A binder for this site has to cover an exposed β-sheet where nonpolar side chains lie among charged ones. It must bury the greasy patches without leaving nearby charges short of water or a partner. The target is a pyridoxamine 5'-phosphate oxidase putative domain-containing protein from the Terrabacteria group, and the starting design was a helical minibinder of 82 residues. All structures and binding outcomes here were computed, not measured.

Target sequence: MSTQQFTRNIDLDSARDLLERVPRACIGFADAQGPQAQPVTFVWLDKRYFIGIPDAVKRQPDAGQEVVLLVDEGVFFYDLRAVYVRGHVQPTLPPPNAQGSHRWFELFPIKIVAWDYGTLHEVEVPDEH

Starting binder sequence: MSEEEKIIESLEEALEALALFDIEETGSWPKAVVGLFPRVFAFAEFYDISDDKAWEVFKNVKRFVKDEFKILKKFNFDEEEE

Structure prediction before any mutation:
Amino acid sequence: MSTQQFTRNIDLDSARDLLERVPRACIGFADAQGPQAQPVTFVWLDKRYFIGIPDAVKRQPDAGQEVVLLVDEGVFFYDLRAVYVRGHVQPTLPPPNAQGSHRWFELFPIKIVAWDYGTLHEVEVPDEH
Amino acid sequence: MSEEEKIIESLEEALEALALFDIEETGSWPKAVVGLFPRVFAFAEFYDISDDKAWEVFKNVKRFVKDEFKILKKFNFDEEEE
Repeated sequence: MSTQQFTRNIDLDSARDLLERVPRACIGFADAQGPQAQPVTFVWLDKRYFIGIPDAVKRQPDAGQEVVLLVDEGVFFYDLRAVYVRGHVQPTLPPPNAQGSHRWFELFPIKIVAWDYGTLHEVEVPDEH
Repeated sequence: MSEEEKIIESLEEALEALALFDIEETGSWPKAVVGLFPRVFAFAEFYDISDDKAWEVFKNVKRFVKDEFKILKKFNFDEEEE
């Protein structure tokens, strides 16, 4: 059974420029101290997701840990767009032209959603499980 | 304190730190609040927090950001009066 609803979700290809320009990015994950959010350097290369976290940051995700990456841009709500990527990270070598002292991870997605808050459009919602 | 309340408190603290970072980068608390919106709901989904609780988190962090900006603005204006 499908449910008709309106959403701000868009196809990832419609938000490709956001992943390529990377106006700002952060990740969310949990450790023994609870939820953590961290600004990150993000590189999208060959449709792969690379996340750089400064070495000085004490709370780093573990190898294999599930995280959520958010890349967003907007000055007002009507021009706000975001890409949400949930997946698992593994330590990796820095991508080409990486700068700064960062610990690098590759994110292997399990769920990707793109939003455009300035638009409302109808989508078919599939079963969740 | 319930486990959910501990999670929410920790999430609020993390988002507050992230919003302060955005203020430092953009110089604008309104822009930091706009960026807060997708983050609160994306992270609430990840931590399995209800939409009602996510709205409370958003409002609490938004209030924090506005209060911090007022403090910083007052401090800077008072020192740069002349």

Each variant was made from the best design so far and compared with it. Substitutions always refer to the binder.

## Variant 1: four positions across two helices

D22F, A42E, E45S and F46S came together. D22, in helix 1, had formed a salt bridge with target R24. In helix 2, A42 had touched target Y84, E45 had paired with K111, and F46 had covered the target's F29, E66, V67, V68 and R86.

Predicted binding was greatly reduced, and no reliable bound structure emerged. Removing two salt bridges and a broad aromatic contact while adding a charge against the sheet offers several possible causes.

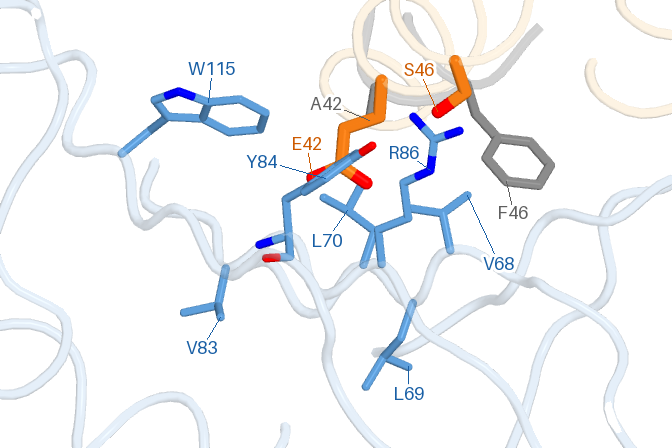
F46S and A42E near target V68, L70, Y84 and R86, overlaid on the earlier pose, with old side chains gray, new ones orange and target residues blue. Only one of the repeated predictions is pictured each time, with dashes for its possible hydrogen bonds; the discussion ignores those that don't recur across predictions.

## Variant 2: lysine at position 11

L11K replaced a helix 1 leucine that rested on target P35.

This alone caused a large predicted loss and left the binder's placement uncertain. A proline ring offers a nonpolar surface and no counter-charge, so leucine probably suits it better than lysine.

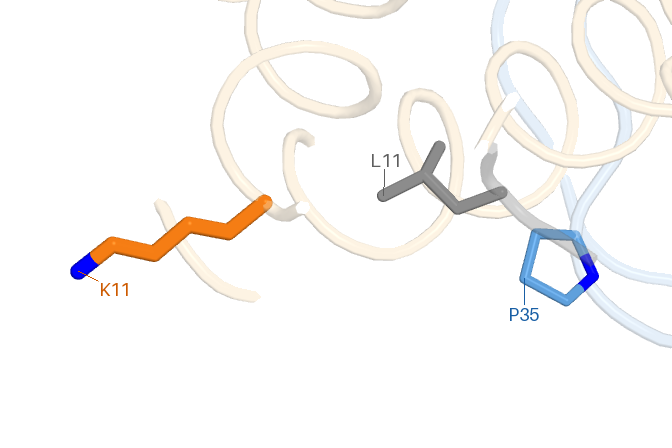
L11K beside target P35, overlaid on the earlier pose.

## Variant 3: aromatics in helix 2

R39Y was paired with F46W. Binder R39 had touched the target's C26 and L70 and formed a salt bridge with D72, though it lay near the like charge of R24. F46 had sat against target V68 and its neighbors.

The pair was predicted to be very damaging, with no dependable pose. Tyrosine cannot replace the ion pair, and tryptophan may have been too bulky.

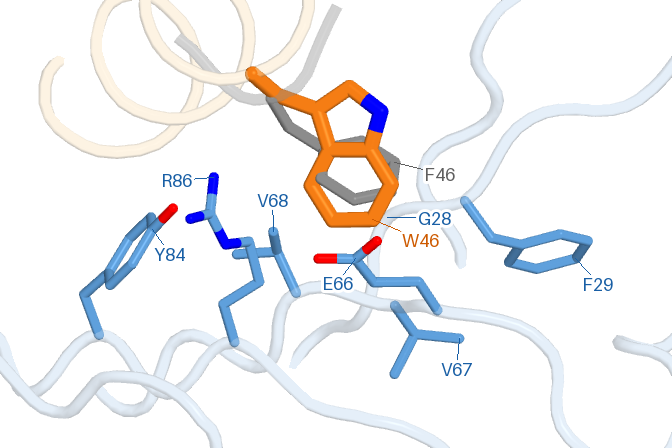
F46W with target F29, E66, V67, V68 and R86.

## Variant 4: positions 7, 18, 39 and 47

This variant combined I7L, L18M, R39N and Y47H. I7 had touched target P35, L18 the target's C26, A37 and P39, and R39 its acidic partner D72. Y47 had leaned on target F29 and P35, hydrogen bonding to the F29 backbone.

It was a much poorer predicted binder and could not be placed with confidence. The first two changes were conservative, so the lost charge or the more polar ring may have mattered more.

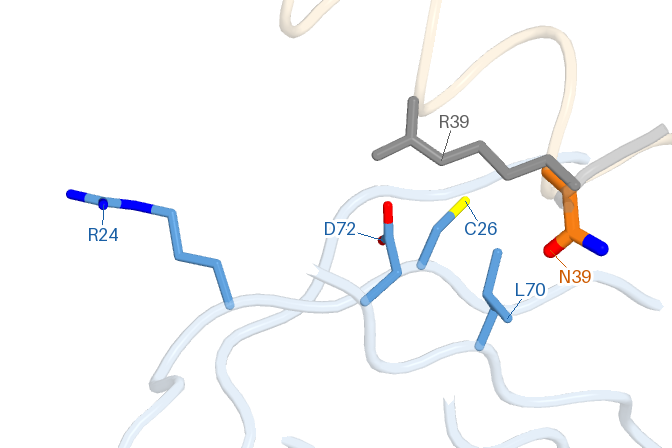
R39N with target R24, C26, L70 and D72.

## Variant 5: two phenylalanines

F37I and F43M altered helix 2. F37 had met the target's F77 and Y117, while F43 had lain over target C26, I27, G28, A37 and V68.

Predicted binding was reduced, and the pose was uncertain. Both replacements were still hydrophobic, which suggests that shape mattered at one position or both.

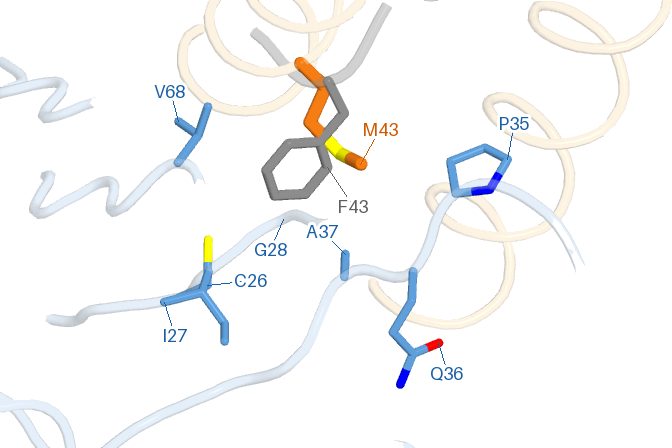
F43M with target C26, I27, G28, A37 and V68.

## Variant 6: positions 11, 14, 18 and 39

L11R, A14E, L18I and R39E were made at once. L11, A14 and L18 had lined the target strand running from P35 to P39, and binder R39 had paired with target D72.

A large predicted loss followed, without a credible complex. Two charges had entered a nonpolar face of helix 1, and E39 would probably repel target D72. Their separate effects are unknown.

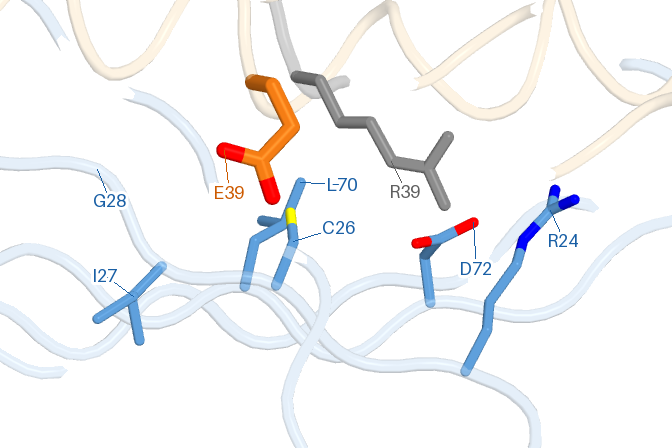
R39E with target R24, C26, L70 and D72, overlaid on the earlier pose.

## Variant 7: larger side chains at 14 and 43

A14I and F43W enlarged two residues that both touched target A37. A14 had also met target Q36, and F43 the strand around G28.

The combination was predicted to be very harmful and gave no trustworthy pose. Crowding is plausible, since added bulk here could lift the helices off the sheet.

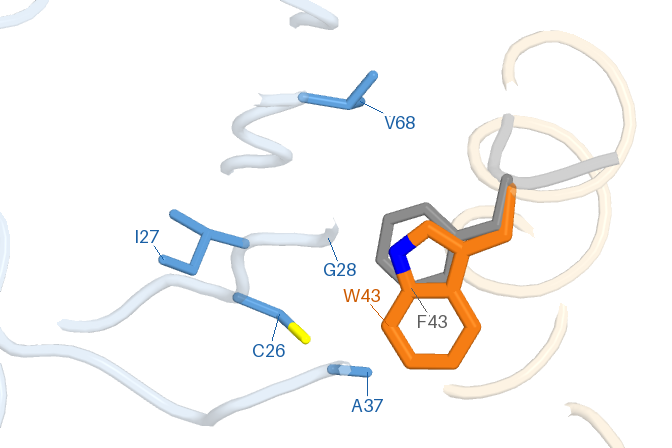
F43W with target C26, G28, A37 and V68.

## Variant 8: histidine at position 21

F21H changed a helix 1 residue whose only target partner was P39.

Predicted binding improved, and H21 was carried forward. It touched the same proline, so the contacts do not explain the gain. A smaller, more polar ring might suit the edge of the interface.

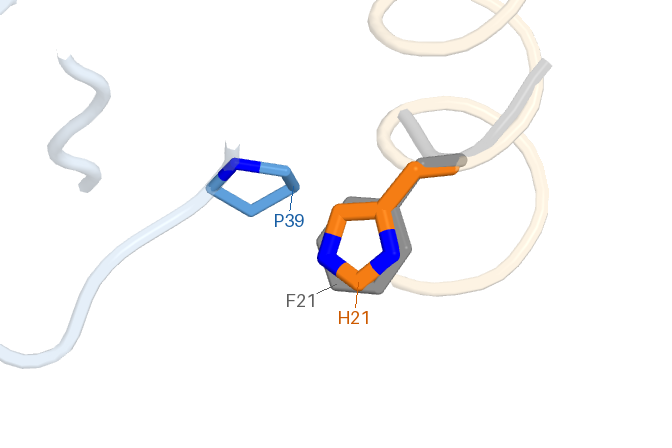
F21H beside target P39.

## Variant 9: positions 10, 11, 18 and 37

S10N, L11D, L18A and F37H came next. S10 and L11 had touched target P35, L18 the target's C26 and A37 through P39, and binder F37 the target aromatics F77 and Y117.

This was a far poorer predicted binder, with no reliable placement. It probably gave up too much nonpolar surface, and L11D again put a charge beside the proline.

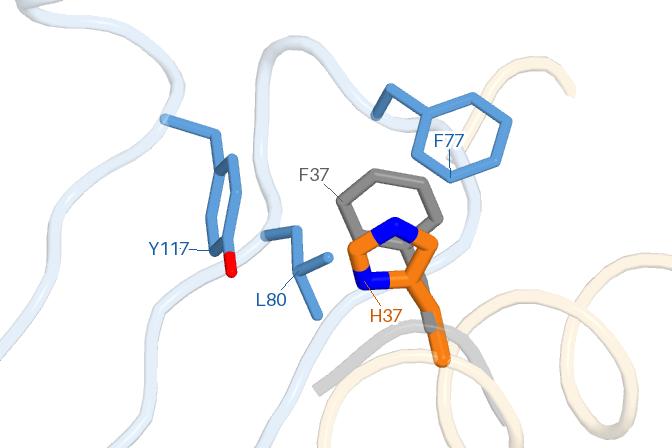
F37H with target F77, L80 and Y117, overlaid on the earlier pose.

## Variant 10: positions 41 and 47

F41D was combined with Y47F in helix 2. F41 had made no consistent target contact. Y47 had touched target F29 and P35 and hydrogen bonded to the backbones of F29 and Q36.

The result was a predicted gain, and both substitutions were kept. D41 formed a salt bridge with target R8, hydrogen bonded to Y117 and touched W115. F47 gave up the hydrogen bonds but added target A30 to its contacts. Elsewhere, binder R39 lost hold of target C26 and D72. The new polar contacts are an appealing explanation, though neither substitution was tested alone.

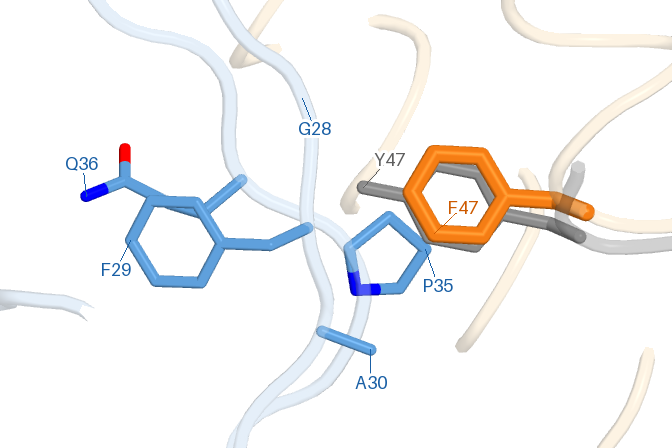
Y47F with target F29, A30, P35 and Q36.

## Variant 11: arginine at position 10

S10R lengthened a helix 1 residue that had touched target P35.

Predicted binding was essentially unchanged, and the variant was set aside. R10 kept that contact and hydrogen bonded to the backbone of target Q33, but approached the positive R59. The two effects may have cancelled.

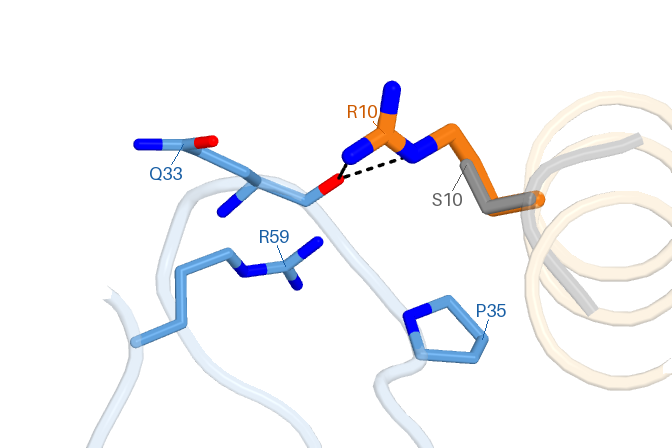
S10R with target Q33, P35 and R59.

## Variant 12: four hydrophobic replacements

This variant carried H21L, P38I, D41W and E45I. H21 had touched target P39, and P38 the target's L70, D72, L80, A82 and Y117. D41 and E45 had formed salt bridges with target R8 and K111, respectively.

The set was predicted to be harmful. L21 kept its contact, and I38 and I45 both reached target W115, but W41 found no steady partner. The extra nonpolar contact apparently could not make up for two lost salt bridges.

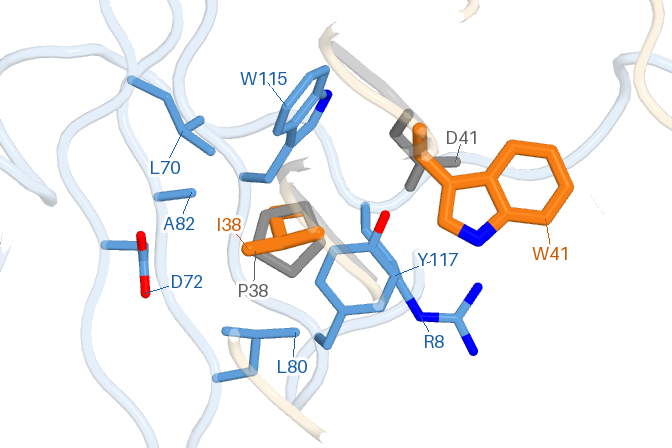
P38I and D41W with target R8, L70, L80, W115 and Y117.

## Variant 13: positions 14 and 47

A14V came with F47Y, a return to the starting tyrosine. A14 had touched target Q36 and A37, and F47 the target's F29, A30 and P35.

Predicted binding was reduced. V14 kept the same partners, while Y47 regained its hydrogen bond to the target F29 backbone and lost A30. Valine may fit the helix or the space less well than alanine, or phenylalanine may be preferable at 47.

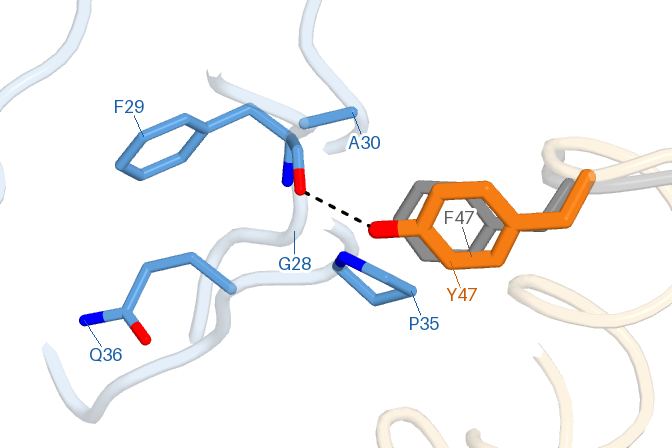
F47Y with target F29, A30, P35 and Q36.

## Variant 14: positions 10, 31, 39 and 43

S10R returned alongside K31R, R39K and F43L. S10 had touched target P35 and K31 target V75. R39 had rested on target L70 near R24, and F43 on the target's I27, G28, A37 and V68.

The combination was predicted to be advantageous, and all four were carried forward. K39 recovered the contact with target C26 and the salt bridge with D72, without the close approach to R24. R10 hydrogen bonded to the target Q33 backbone, R31 stayed on V75, and L43 touched only target A37. Better charge pairing at 39 is a plausible reason, but was not isolated.

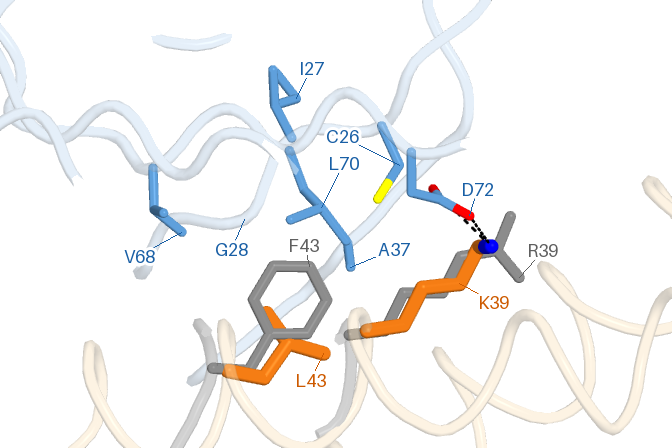
F43L and R39K with target C26, G28, A37, L70 and D72.

## Variant 15: serine at position 30

P30S replaced a helix 2 proline with no steady target contact.

The change was predicted to be harmless but brought no gain, and was not kept. S30 did not engage the target either, which probably explains the indifference.

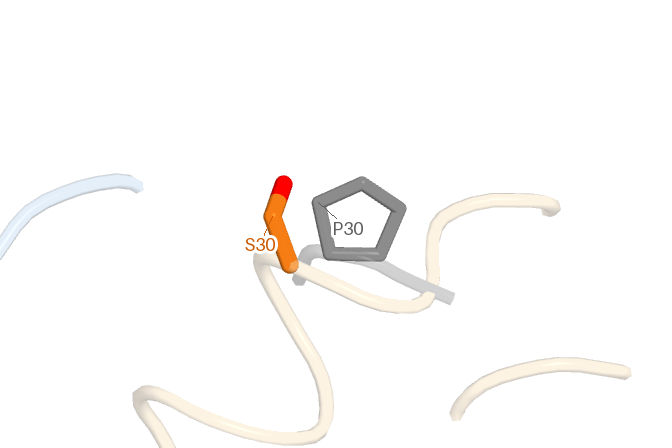
P30S, with no target residue close enough to draw.

## Variant 16: positions 11, 18, 25 and 46

L11I, L18A, E25R and F46Y were introduced together. L11 had touched target P35, and L18 the target's C26 and A37 through P39. E25 had paired with target R24, and F46 had covered target E66 through V68 and R86.

The predicted loss was large. I11 kept its contact and Y46 added a hydrogen bond to the target E66 backbone, but A18 and R25 lost touch with the target. Binder K39 also came near target R24. The missing leucine and the reversed charge are the likeliest causes.

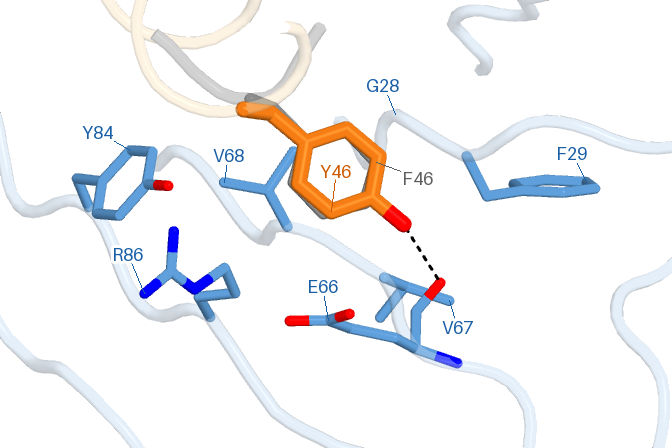
F46Y with target F29, E66, V68 and R86.

## Variant 17: positions 39, 41, 43 and 51

K39Q, D41N, L43A and D51R were combined. K39 and D41 had formed salt bridges with target D72 and R8, respectively, and L43 had touched target A37. D51, in helix 3, had no regular target partner.

Predicted binding was sharply reduced. Q39 retained only target L70 and N41 only W115, while A43 and R51 made no steady contact. Neutral amides probably could not stand in for the charges, though shrinking L43 may also have contributed.

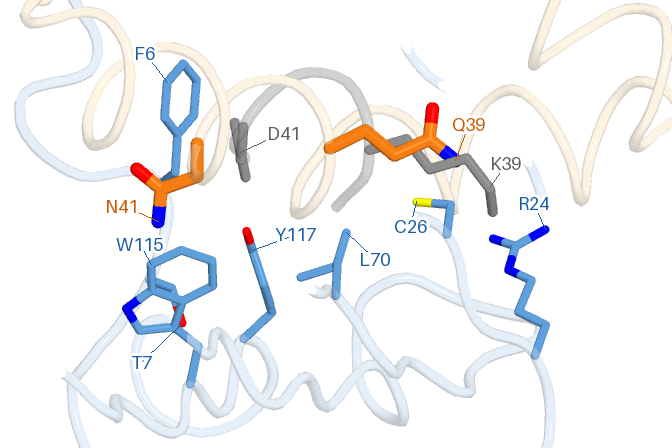
D41N and K39Q with target R24, C26, L70, W115 and Y117.

## The best design and what the target wants

Variant 14 was the best overall, carrying S10R, F21H, K31R, R39K, F41D, F43L and Y47F. It was a far better predicted binder than the start, with a confidently modelled interface.

Final binder sequence: MSEEEKIIERLEEALEALALHDIEETGSWPRAVVGLFPKVDALAEFFDISDDKAWEVFKNVKRFVKDEFKILKKFNFDEEEE

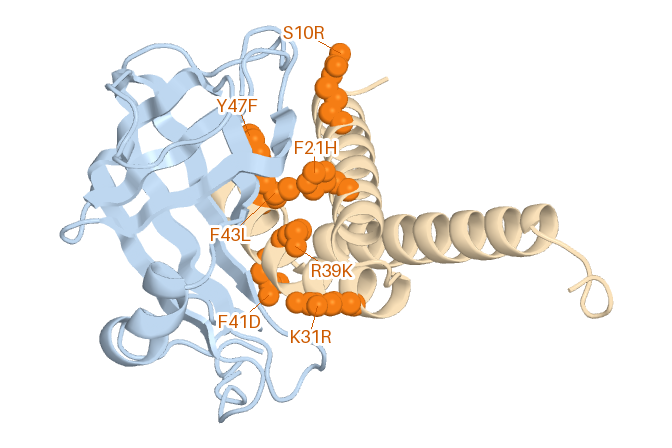
The final complex, with the target pale blue, the binder pale orange and the side chains that differ from the start as orange spheres.

The predictions favor a nonpolar face on helix 1, with I7 and L11 on target P35, a small A14 against Q36 and A37, and L18 reaching C26 and P39. Beside them, histidine is preferred to phenylalanine at 21. On helix 2, the favored design sets V34, F37 and P38 against the target patch around F76, F77, L80 and Y117. A42, L43, F46 and F47 cover the sheet.

Around this core, the predictions favor matched charges: binder E25 with target R24, K39 with D72, D41 with R8 and E45 with K111. They argue against a charge at 11, extra bulk at 14, alanine at 18, tryptophan at 43 or 46, and stripping out the salt bridges. Of these warnings, only the one against lysine at 11 rests on a single substitution, and the rest are inferred from combinations.